The starting design was an antibody Fv modeled against acylphosphatase from Sorangium cellulosum.

Target sequence: MGLKQVQLFVRGRVQGVFFRASTQREAKRLGLTGWVKNRSDGSVEVLAEGEEDELKELIAWANRGPSAARVERVDVRWRGFSGDFFDFRITD

Starting design: VH: QVQLVQSGAEVKKPGASVKVSCKASGYDFTKGIIHWVRQAPGQGLEWMGYINTKFNVQKYAQNFQDRVTMTRDTSISTAYMELSRLRSDDTAVYYCARGSADKPIPSGLAYWGQGTTVTVSS VL: DIVMSQSPSSLSASVGDRVTITCKSSQSILYESFDENKLAWYQQKPGKSPKLLIYWADSLESGVPDRFSGSGSGTDFTLTISSLQPEDFATYYCQQYANGNTFGQGTKLEIK

The two are predicted to dock like this:
Amino acid sequence: MGLKQVQLFVRGRVQGVFFRASTQREAKRLGLTGWVKNRSDGSVEVLAEGEEDELKELIAWANRGPSAARVERVDVRWRGFSGDFFDFRITD
Amino acid sequence: QVQLVQSGAEVKKPGASVKVSCKASGYDFTKGIIHWVRQAPGQGLEWMGYINTKFNVQKYAQNFQDRVTMTRDTSISTAYMELSRLRSDDTAVYYCARGSADKPIPSGLAYWGQGTTVTVSS
Amino acid sequence: DIVMSQSPSSLSASVGDRVTITCKSSQSILYESFDENKLAWYQQKPGKSPKLLIYWADSLESGVPDRFSGSGSGTDFTLTISSLQPEDFATYYCQQYANGNTFGQGTKLEIK
């Protein structure tokens, strides 16, 4: 329906458990663009944009995470579509 | 290897429209954002807008919002900028440009077309 | 819109000089997620398309000589040419890409 942007902060035991790689795979499957990175505070930050329904599906997946993760909370911030991204990248 | 090749010079009368093409090669055209930038004689660079070719979504600079249309044809890897209701102060060189594809966030405009001169004379 | 102000509008310098050009944004252009400023510098020679020199305020584009450098953060940015060469005669533009895009008005650099 509409193109949106979402910023996620994924908290819990979420680093060192293939979270970024799994996020990239899921975002690409959903046709979403943006990036995923580890933060120094132990959380994983995601910026994703694309169709709103696919973004909601990414959020639902992020609340589960890969099997090795223990996701305690996902903070979600919805924003307008920027159009600044054409791929989904893992950052270092 | 990445190339942006633009259509040739145009001479127009006030009130007409112009459509400039930008043919891209050397990369996946749907993995890029094409910007349009113009430069009036003796003046600086002025950003007009961009098109995200993956989503076919545009963002226009405010002063062009009601006169500019940016489109693309992915089958021929070509972006277009159309400016309507031309005025003499629309006389400029019009560039297409693309950002770097190898960065996770925008990094400036690494690739530029050769420019298209549009002259609007009354 | 974010306004970009360049100074000086023009300058003359000799080969071998150190040259600085400044650019100020009307608001912060820091991308906090990456601690990077969304600021680029371009060189344009007469009759040619602009050439990207610096991105993220201080990162040198591939193939650009290392006498060019960028610095600054938030709202205040500087392009430095450490030892001016004859081929550096050009006009230089800063550009923000944090919210929309805006170019500075340009700085013409003449070589004496």
């Amino acid at each position: 329906m509409g193109l949106k942007q979402v910023q996620l902060f994924v908290r819990g035991r979420v680093q060192g458990v293939f979270f970024r790689a799994s996020t990239q795979r899921e975002a690409k499957r959903l046709g979403l663009t943006g990036w995923v990175k580890n933060r120094s505070d132990g959380s994983v930050e995601v910026l994703a944009e694309g169709e709103e329904d696919e973004l909601k599906e990414l959020i639902a997946w992020a609340n589960r995470g890969p099997s090795a993760a223990r996701v305690e909370r996902v903070d979600v911030r919805w924003r307008g579509f920027s159009g600044d991204f054409f791929d989904f990248r893992i950052t270092d | 290897q990445v190339q942006l090749v633009q259509s040739g010079a145009e001479v127009k009368k006030p009130g007409a429209s112009v459509k400039v093409s930008c043919k891209a090669s050397g990369y996946d055209f749907t993995k890029g954002i094409i910007h349009w930038v113009r430069q009036a004689p003796g003046q600086g660079l002025e950003w007009m807008g961009y098109i995200n070719t993956k989503f076919n979504v545009q963002k226009y600079a405010q002063n062009f919002q009601d006169r500019v249309t940016m489109t693309r044809d992915t089958s021929i890897s070509t972006a277009y900028m159309e400016l309507s209701r031309l005025r003499s102060d629309d006389t400029a060189v019009y560039y297409c440009a693309r950002g770097s594809a190898d960065k996770p966030i925008p990094s400036g405009l690494a690739y530029w077309g050769q420019g298209t001169t549009v002259t609007v004379s009354s | 819109d974010i306004v970009m102000s360049q100074s000086p509008s023009s300058l003359s310098a000799s080969v071998g000089d150190r040259v600085t050009i400044t650019c100020k944004s009307s608001q912060s252009i820091l991308y906090e997620s990456f601690d990077e400023n969304k600021l680029a510098w371009y060189q344009q020679k007469p009759g040619k398309s602009p050439k990207l020199l610096i991105y993220w305020a201080d990162s040198l584009e591939s193939g650009v000589p290392d006498r060019f450098s960028g610095s600054g953060s938030g709202t205040d940015f500087t392009l430095t040419i450490s030892s001016l060469q004859p081929e550096d005669f050009a006009t230089y533009y800063c550009q923000q890409y944090a919210n929309g895009n805006t170019f500075g008005q340009g700085t013409k650099l003449e070589i004496k």

The structures and binding outcomes here were all computed predictions, not measurements. Numbering is sequential along each chain.

The heavy-chain CDR-H1 and CDR-H2 lay along the target's F81–F86 loop, with heavy-chain F55 nestled among target L3, T33, G50 and F81. CDR-H3 hydrogen-bonded through its backbone to target R89. Light-chain Y31, S33 and F34 gathered around target W35, on a strand.

## Step 1: heavy-chain P104V, light-chain S33R

The binder received heavy-chain P104V and light-chain S33R, and what followed was a large predicted loss of binding. The serine had hydrogen-bonded to target E45 and, through its backbone, to K37. Arginine traded those bonds for a salt bridge to E45 but brought its positive charge near target R79, and light-chain Y31 lost its hydrogen bond to target W35. Valine kept proline's contacts with target R89 and T91 and added W35. The arginine looked more disruptive, though neither mutation was tested alone. The start remained the current lead.

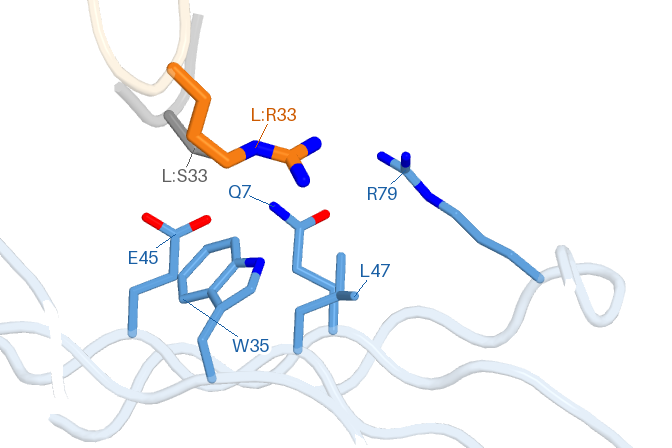
Light-chain S33R near target Q7, W35, E45, L47 and R79, with the old side chain gray, the new one orange and target residues blue. Each close-up shows one of several predicted models, with close polar atoms joined by dashes; a bond that most other predictions lack is treated as absent in the text.

## Step 2: heavy-chain A101P

Heavy-chain A101P appeared to improve predicted binding. Proline kept the backbone hydrogen bond to target R89 but gave up alanine's contact with F86. Heavy-chain K54 also left target F86, while heavy-chain I105 settled against target W35. Proline restricts the backbone, so it may have held CDR-H3 in a suitable shape. This variant became the current lead.

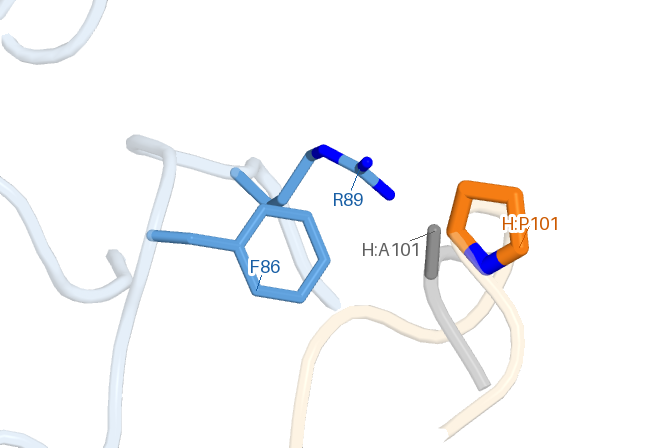
Heavy-chain A101P beside target F86 and R89.

## Step 3: heavy-chain K31F and S100I

As a result of heavy-chain K31F and S100I, predicted affinity decreased. In the current lead, the lysine formed a salt bridge with target D87, despite lying near the positive K28. Phenylalanine rested against target F86 and D87 but could not pair charges. The serine had only grazed target F86, and isoleucine made no lasting contact. Either change could have been responsible, and both were dropped.

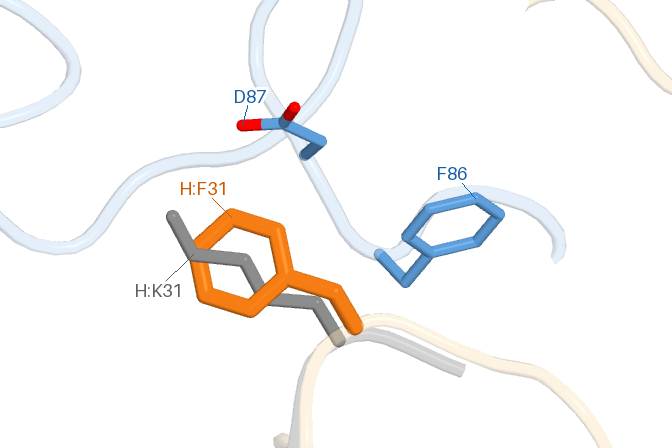
Heavy-chain K31F beside target F86 and D87.

## Step 4: heavy-chain A110L

For heavy-chain A110L, the model expected binding to hold. Neither side chain at this CDR-H3 position engaged the target, so the extra hydrophobic bulk presumably had nothing there to cover. The current lead kept alanine.

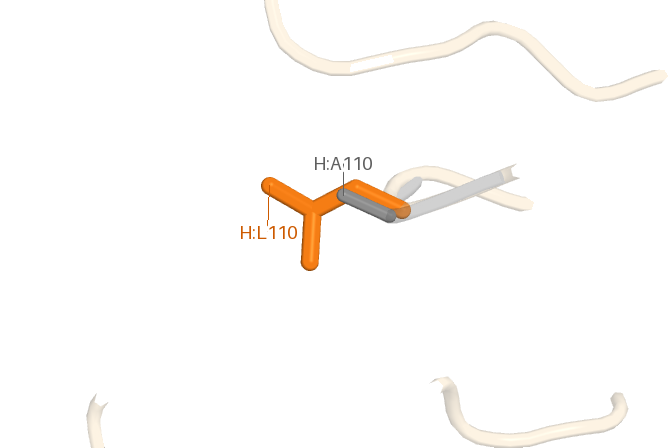
Heavy-chain A110L, with no target residue close enough to draw.

## Step 5: heavy-chain N52S and I105Q

Heavy-chain N52S and I105Q went in together, and predicted binding was severely impaired. The asparagine had hydrogen-bonded to the backbone of target G83 and F85, and the isoleucine had leaned on target W35. The variant could not be placed reliably, so its contacts were unknown. Serine may have been too short to reach the loop, or glutamine too polar for the tryptophan ring. Neither was kept.

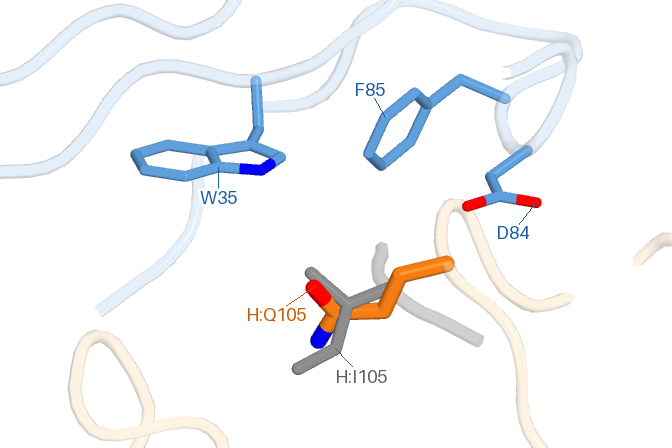
Heavy-chain I105Q with target W35, D84 and F85.

## Step 6: heavy-chain K31E, light-chain F34A

Heavy-chain K31E with light-chain F34A appeared to weaken modeled binding drastically. Glutamate reversed the charge that had paired with target D87, and alanine removed the ring that had covered target W35, K37 and T91. Repulsion and lost packing were both plausible causes, but no trustworthy arrangement of the complex emerged to check them against. The current lead stood.

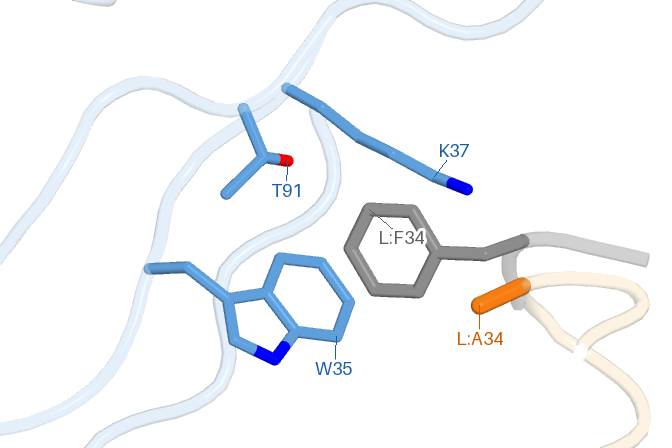
Light-chain F34A with target W35, K37 and T91.

## Step 7: heavy-chain N52Q and P104V

With heavy-chain N52Q and P104V, computed affinity decreased. Glutamine kept the hydrogen bond to the backbone of target F85 but merely touched G83. Heavy-chain I33 and Y50 also lost packing against that loop, suggesting that the longer amide disturbed a close fit. Valine again added target W35 to proline's contacts, and its share of the result could not be separated. The pair was discarded.

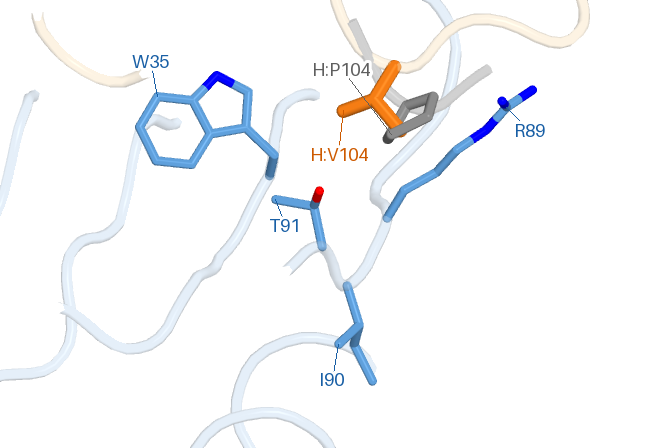
Heavy-chain P104V among target W35, R89, I90 and T91.

## Step 8: heavy-chain I33V, light-chain S33G

For heavy-chain I33V and light-chain S33G, the model expected binding to fall steeply. Isoleucine had pressed against target D84, F85 and F86, whereas valine, one carbon smaller, only brushed G83 and D84. Glycine retained the backbone bond to target K37 but had no side chain for W35 or E45. Both chains lost contacts, which probably explained the size of the drop. The current lead was unchanged.

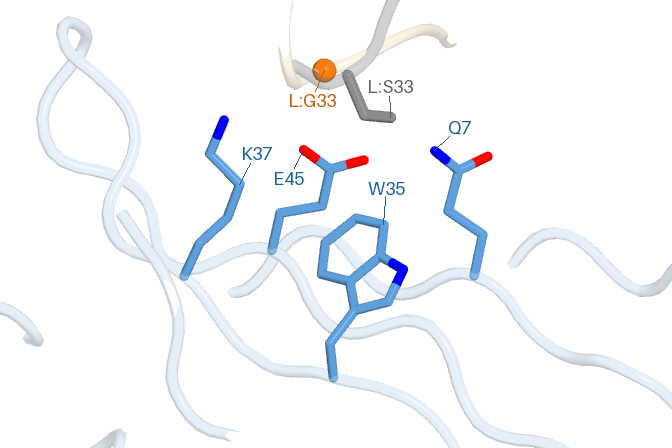
Light-chain S33G near target Q7, W35, K37 and E45.

## Step 9: heavy-chain P106Y, light-chain F34E

The binder was changed by heavy-chain P106Y and light-chain F34E, and a major predicted impairment followed. The compact proline had rested on target F85, and the phenylalanine on target W35, K37 and T91. The model found no convincing placement for the variant. Tyrosine may have crowded the loop, and a carboxylate was probably a poor substitute for an aromatic face, even near a lysine. Both were set aside.

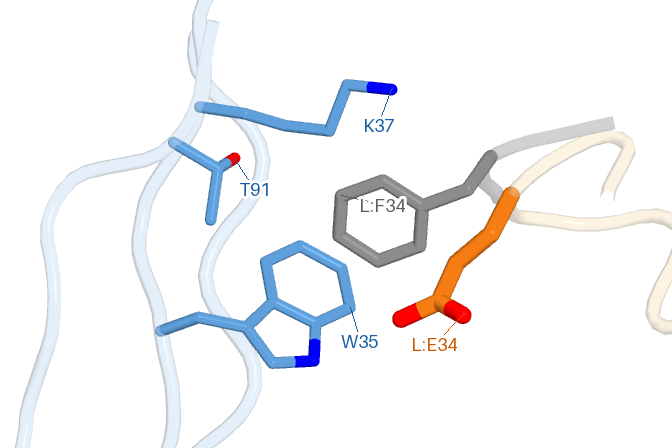
Light-chain F34E, laid onto the earlier design's pose, with target W35, K37 and T91.

## Step 10: heavy-chain K31S and F55L

Heavy-chain K31S and F55L appeared to impair predicted binding greatly. Phenylalanine had spanned target L3, T33, G50 and F81, but leucine reached only F81, so hydrophobicity alone seemed insufficient to fill this patch. Serine touched target F86 in place of lysine's salt bridge to D87. Heavy-chain I33 also came away from target F86, and heavy-chain K54 from target T33. Neither mutation was retained.

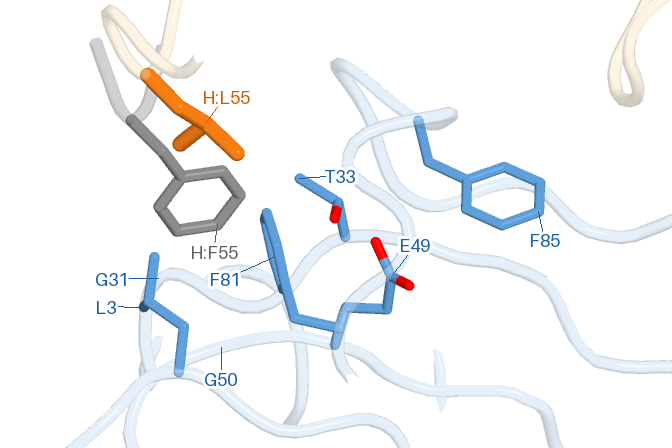
Heavy-chain F55L with target residues including L3, T33, G50 and F81.

## Step 11: heavy-chain T53V, light-chain N37Y

As a result of heavy-chain T53V and light-chain N37Y, predicted affinity increased. Neither position touched the target consistently before or after, so contacts did not explain the gain. Both sat in binding loops, CDR-H2 and CDR-L1, and may have helped support them. The pair joined A101P in the current lead.

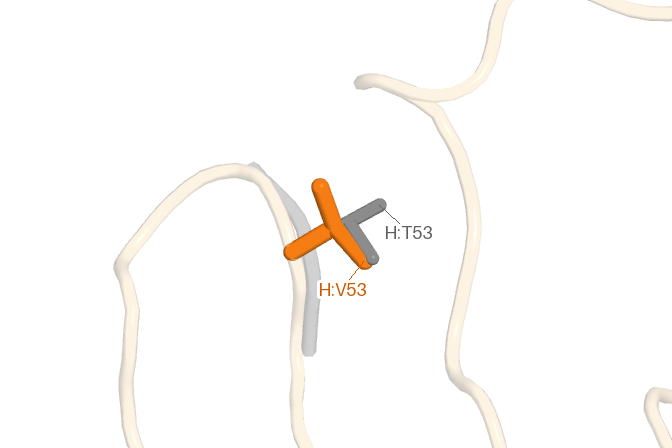
Heavy-chain T53V, with no target residue near enough to show.

## Step 12: heavy-chain I33M and R98Q

For heavy-chain I33M and R98Q, binding was expected to fall sharply. Methionine lay against target G83 and D84, giving up isoleucine's hold on F85 and F86. Glutamine lost arginine's faint touch on target F86, although heavy-chain K31 now reached that residue. As with valine earlier, the shift suggested that isoleucine's particular shape suited this loop, though neither test isolated it. The current lead stayed.

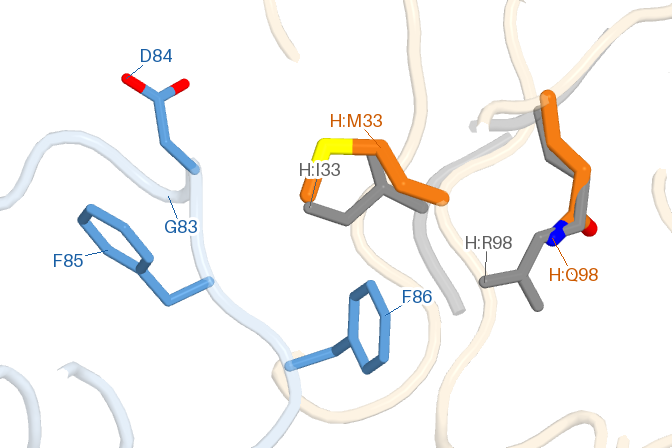
Heavy-chain I33M and R98Q beside target G83, D84, F85 and F86.

## Step 13: heavy-chain K31M

Heavy-chain K31M was made alone, with no net effect on predicted binding. In this lead the lysine rested against target D87 without a salt bridge. Methionine kept that contact and added F86. The positive charge therefore seemed dispensable here, at least when another long, flexible side chain replaced it. The mutation was not carried forward.

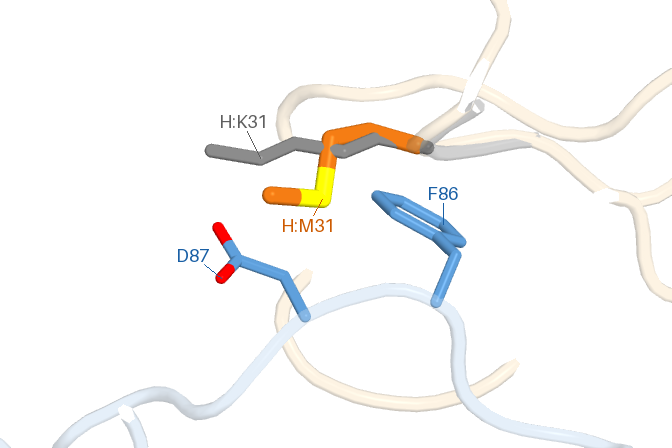
Heavy-chain K31M beside target F86 and D87.

## Step 14: heavy-chain K31F, light-chain S33Q

Heavy-chain K31F with light-chain S33Q appeared to reduce modeled binding. Phenylalanine exchanged lysine's contact with target D87 for F86. Glutamine still met target W35 and K37 but missed serine's hydrogen bond to E45, and light-chain Y31 lost its packing against target W35. A longer polar side chain apparently could not reproduce serine's geometry. Both mutations were dropped.

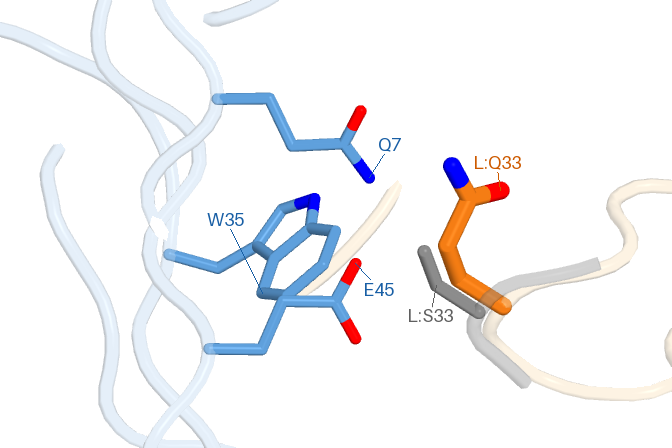
Light-chain S33Q near target Q7, W35 and E45.

## Step 15: heavy-chain T30I, light-chain K38F

Following heavy-chain T30I and light-chain K38F, computed affinity increased. Neither the old nor the new residues made persistent target contacts, and heavy-chain I105 actually left target W35, so the contacts gave no explanation. More hydrophobic side chains might have steadied CDR-H1 or CDR-L1. Both mutations entered the current lead.

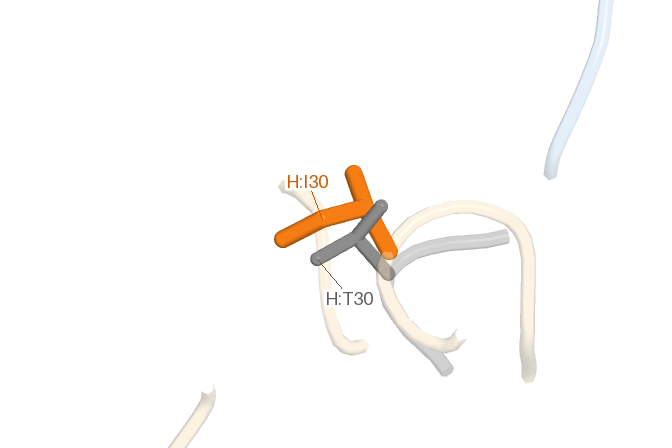
Heavy-chain T30I, with no target residue within drawing range.

## Step 16: heavy-chain G32L, light-chain S33R

For heavy-chain G32L and light-chain S33R, the model expected a large fall in binding. Arginine kept the backbone bond to target K37 and lay across W35 and L47, but it lost the hydrogen bond to E45 and again approached the positive R79. Leucine lost glycine's glancing contact with target F86 and may have strained CDR-H1, since glycine permits backbone angles that other residues resist. Neither was kept.

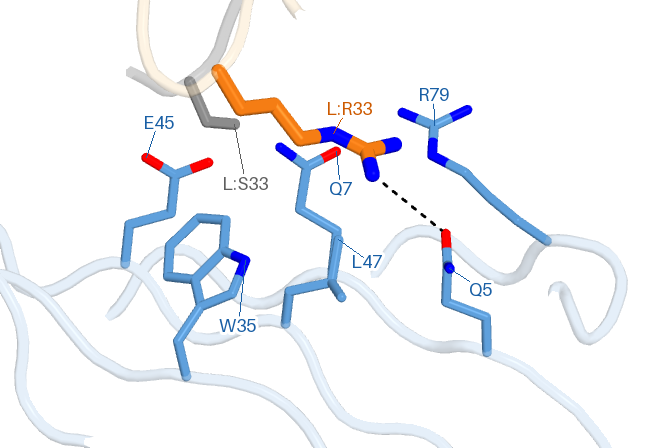
Light-chain S33R among target Q5, Q7, W35, E45, L47 and R79.

## Step 17: heavy-chain P104D, light-chain F34L

The binder took on heavy-chain P104D and light-chain F34L, and weaker predicted binding followed. Aspartate stayed against target R89 and hydrogen-bonded to its backbone, but lost T91. Leucine held target W35 without reaching K37 or T91. Heavy-chain Y50 gained a hydrogen bond to the backbone of target G83, yet the new polar contacts apparently did not repay the lost packing. The current lead stood.

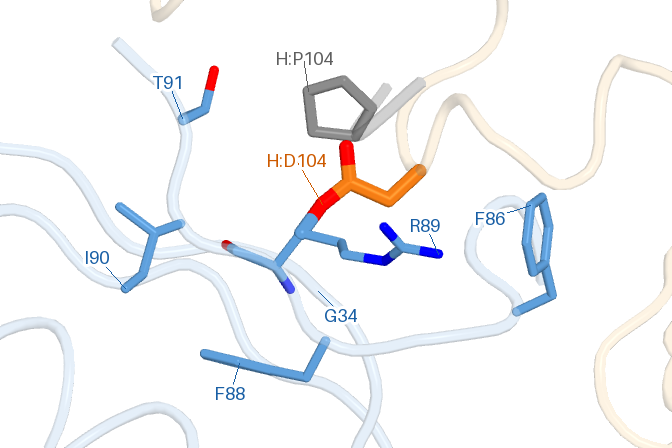
Heavy-chain P104D with target residues including F86, R89 and T91.

## Step 18: heavy-chain Y50S and P104H

Heavy-chain Y50S and P104H appeared to leave predicted binding about the same. Serine lost tyrosine's contacts with target S82, G83 and D84. However, heavy-chain K59 formed a hydrogen bond to the backbone of target S82 and a salt bridge with D84, which may have compensated. Histidine preserved proline's packing against target R89 and T91. The pair was not adopted.

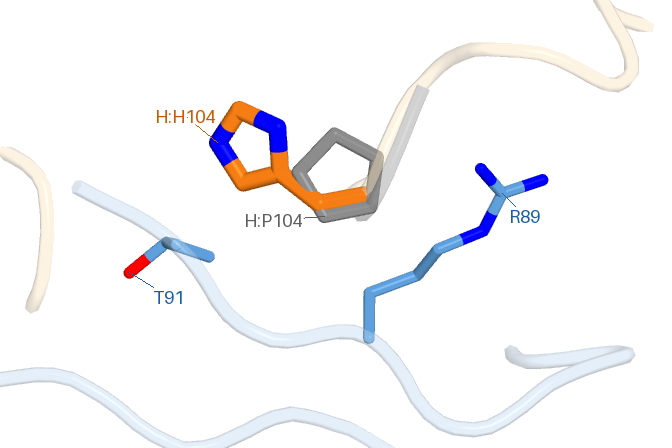
Heavy-chain P104H beside target R89 and T91.

## The best design and what the target favored

The step 15 variant ranked highest, with predicted binding far better than the start. It carried heavy-chain T30I, T53V and A101P, plus light-chain N37Y and K38F.

Final design: VH: QVQLVQSGAEVKKPGASVKVSCKASGYDFIKGIIHWVRQAPGQGLEWMGYINVKFNVQKYAQNFQDRVTMTRDTSISTAYMELSRLRSDDTAVYYCARGSPDKPIPSGLAYWGQGTTVTVSS VL: DIVMSQSPSSLSASVGDRVTITCKSSQSILYESFDEYFLAWYQQKPGKSPKLLIYWADSLESGVPDRFSGSGSGTDFTLTISSLQPEDFATYYCQQYANGNTFGQGTKLEIK

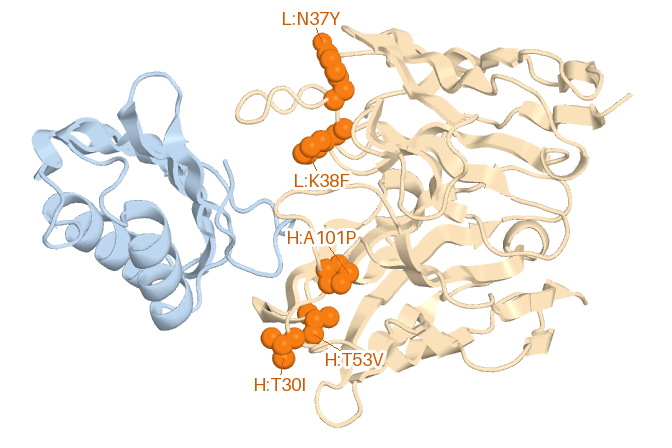
The whole final complex, with the target pale blue, the binder pale orange and side chains that differ from the start as orange spheres.

Most mutations came in pairs, so preferences at single positions remained inferences. Along the target's F81–F86 loop, the predictions favored a branched isoleucine at heavy-chain 33, a short amide at 52 to bond with the target backbone, and a broad aromatic ring at 55. Near target R89, they favored proline at heavy-chain 101, backbone hydrogen bonds from 101 and 102, and proline or possibly histidine at 104. Around target W35, they favored keeping light-chain Y31 in contact, a small hydroxyl at light-chain 33 for target E45, and an aromatic ring at light-chain 34.

Heavy-chain 31, 50 and 110 tolerated some change, and predicted gains beyond A101P came with more hydrophobic residues beside the contact positions. The predictions argued against shrinking heavy-chain F55 or light-chain F34, reshaping heavy-chain I33 or N52, and replacing light-chain S33, particularly with an arginine that approached target R79.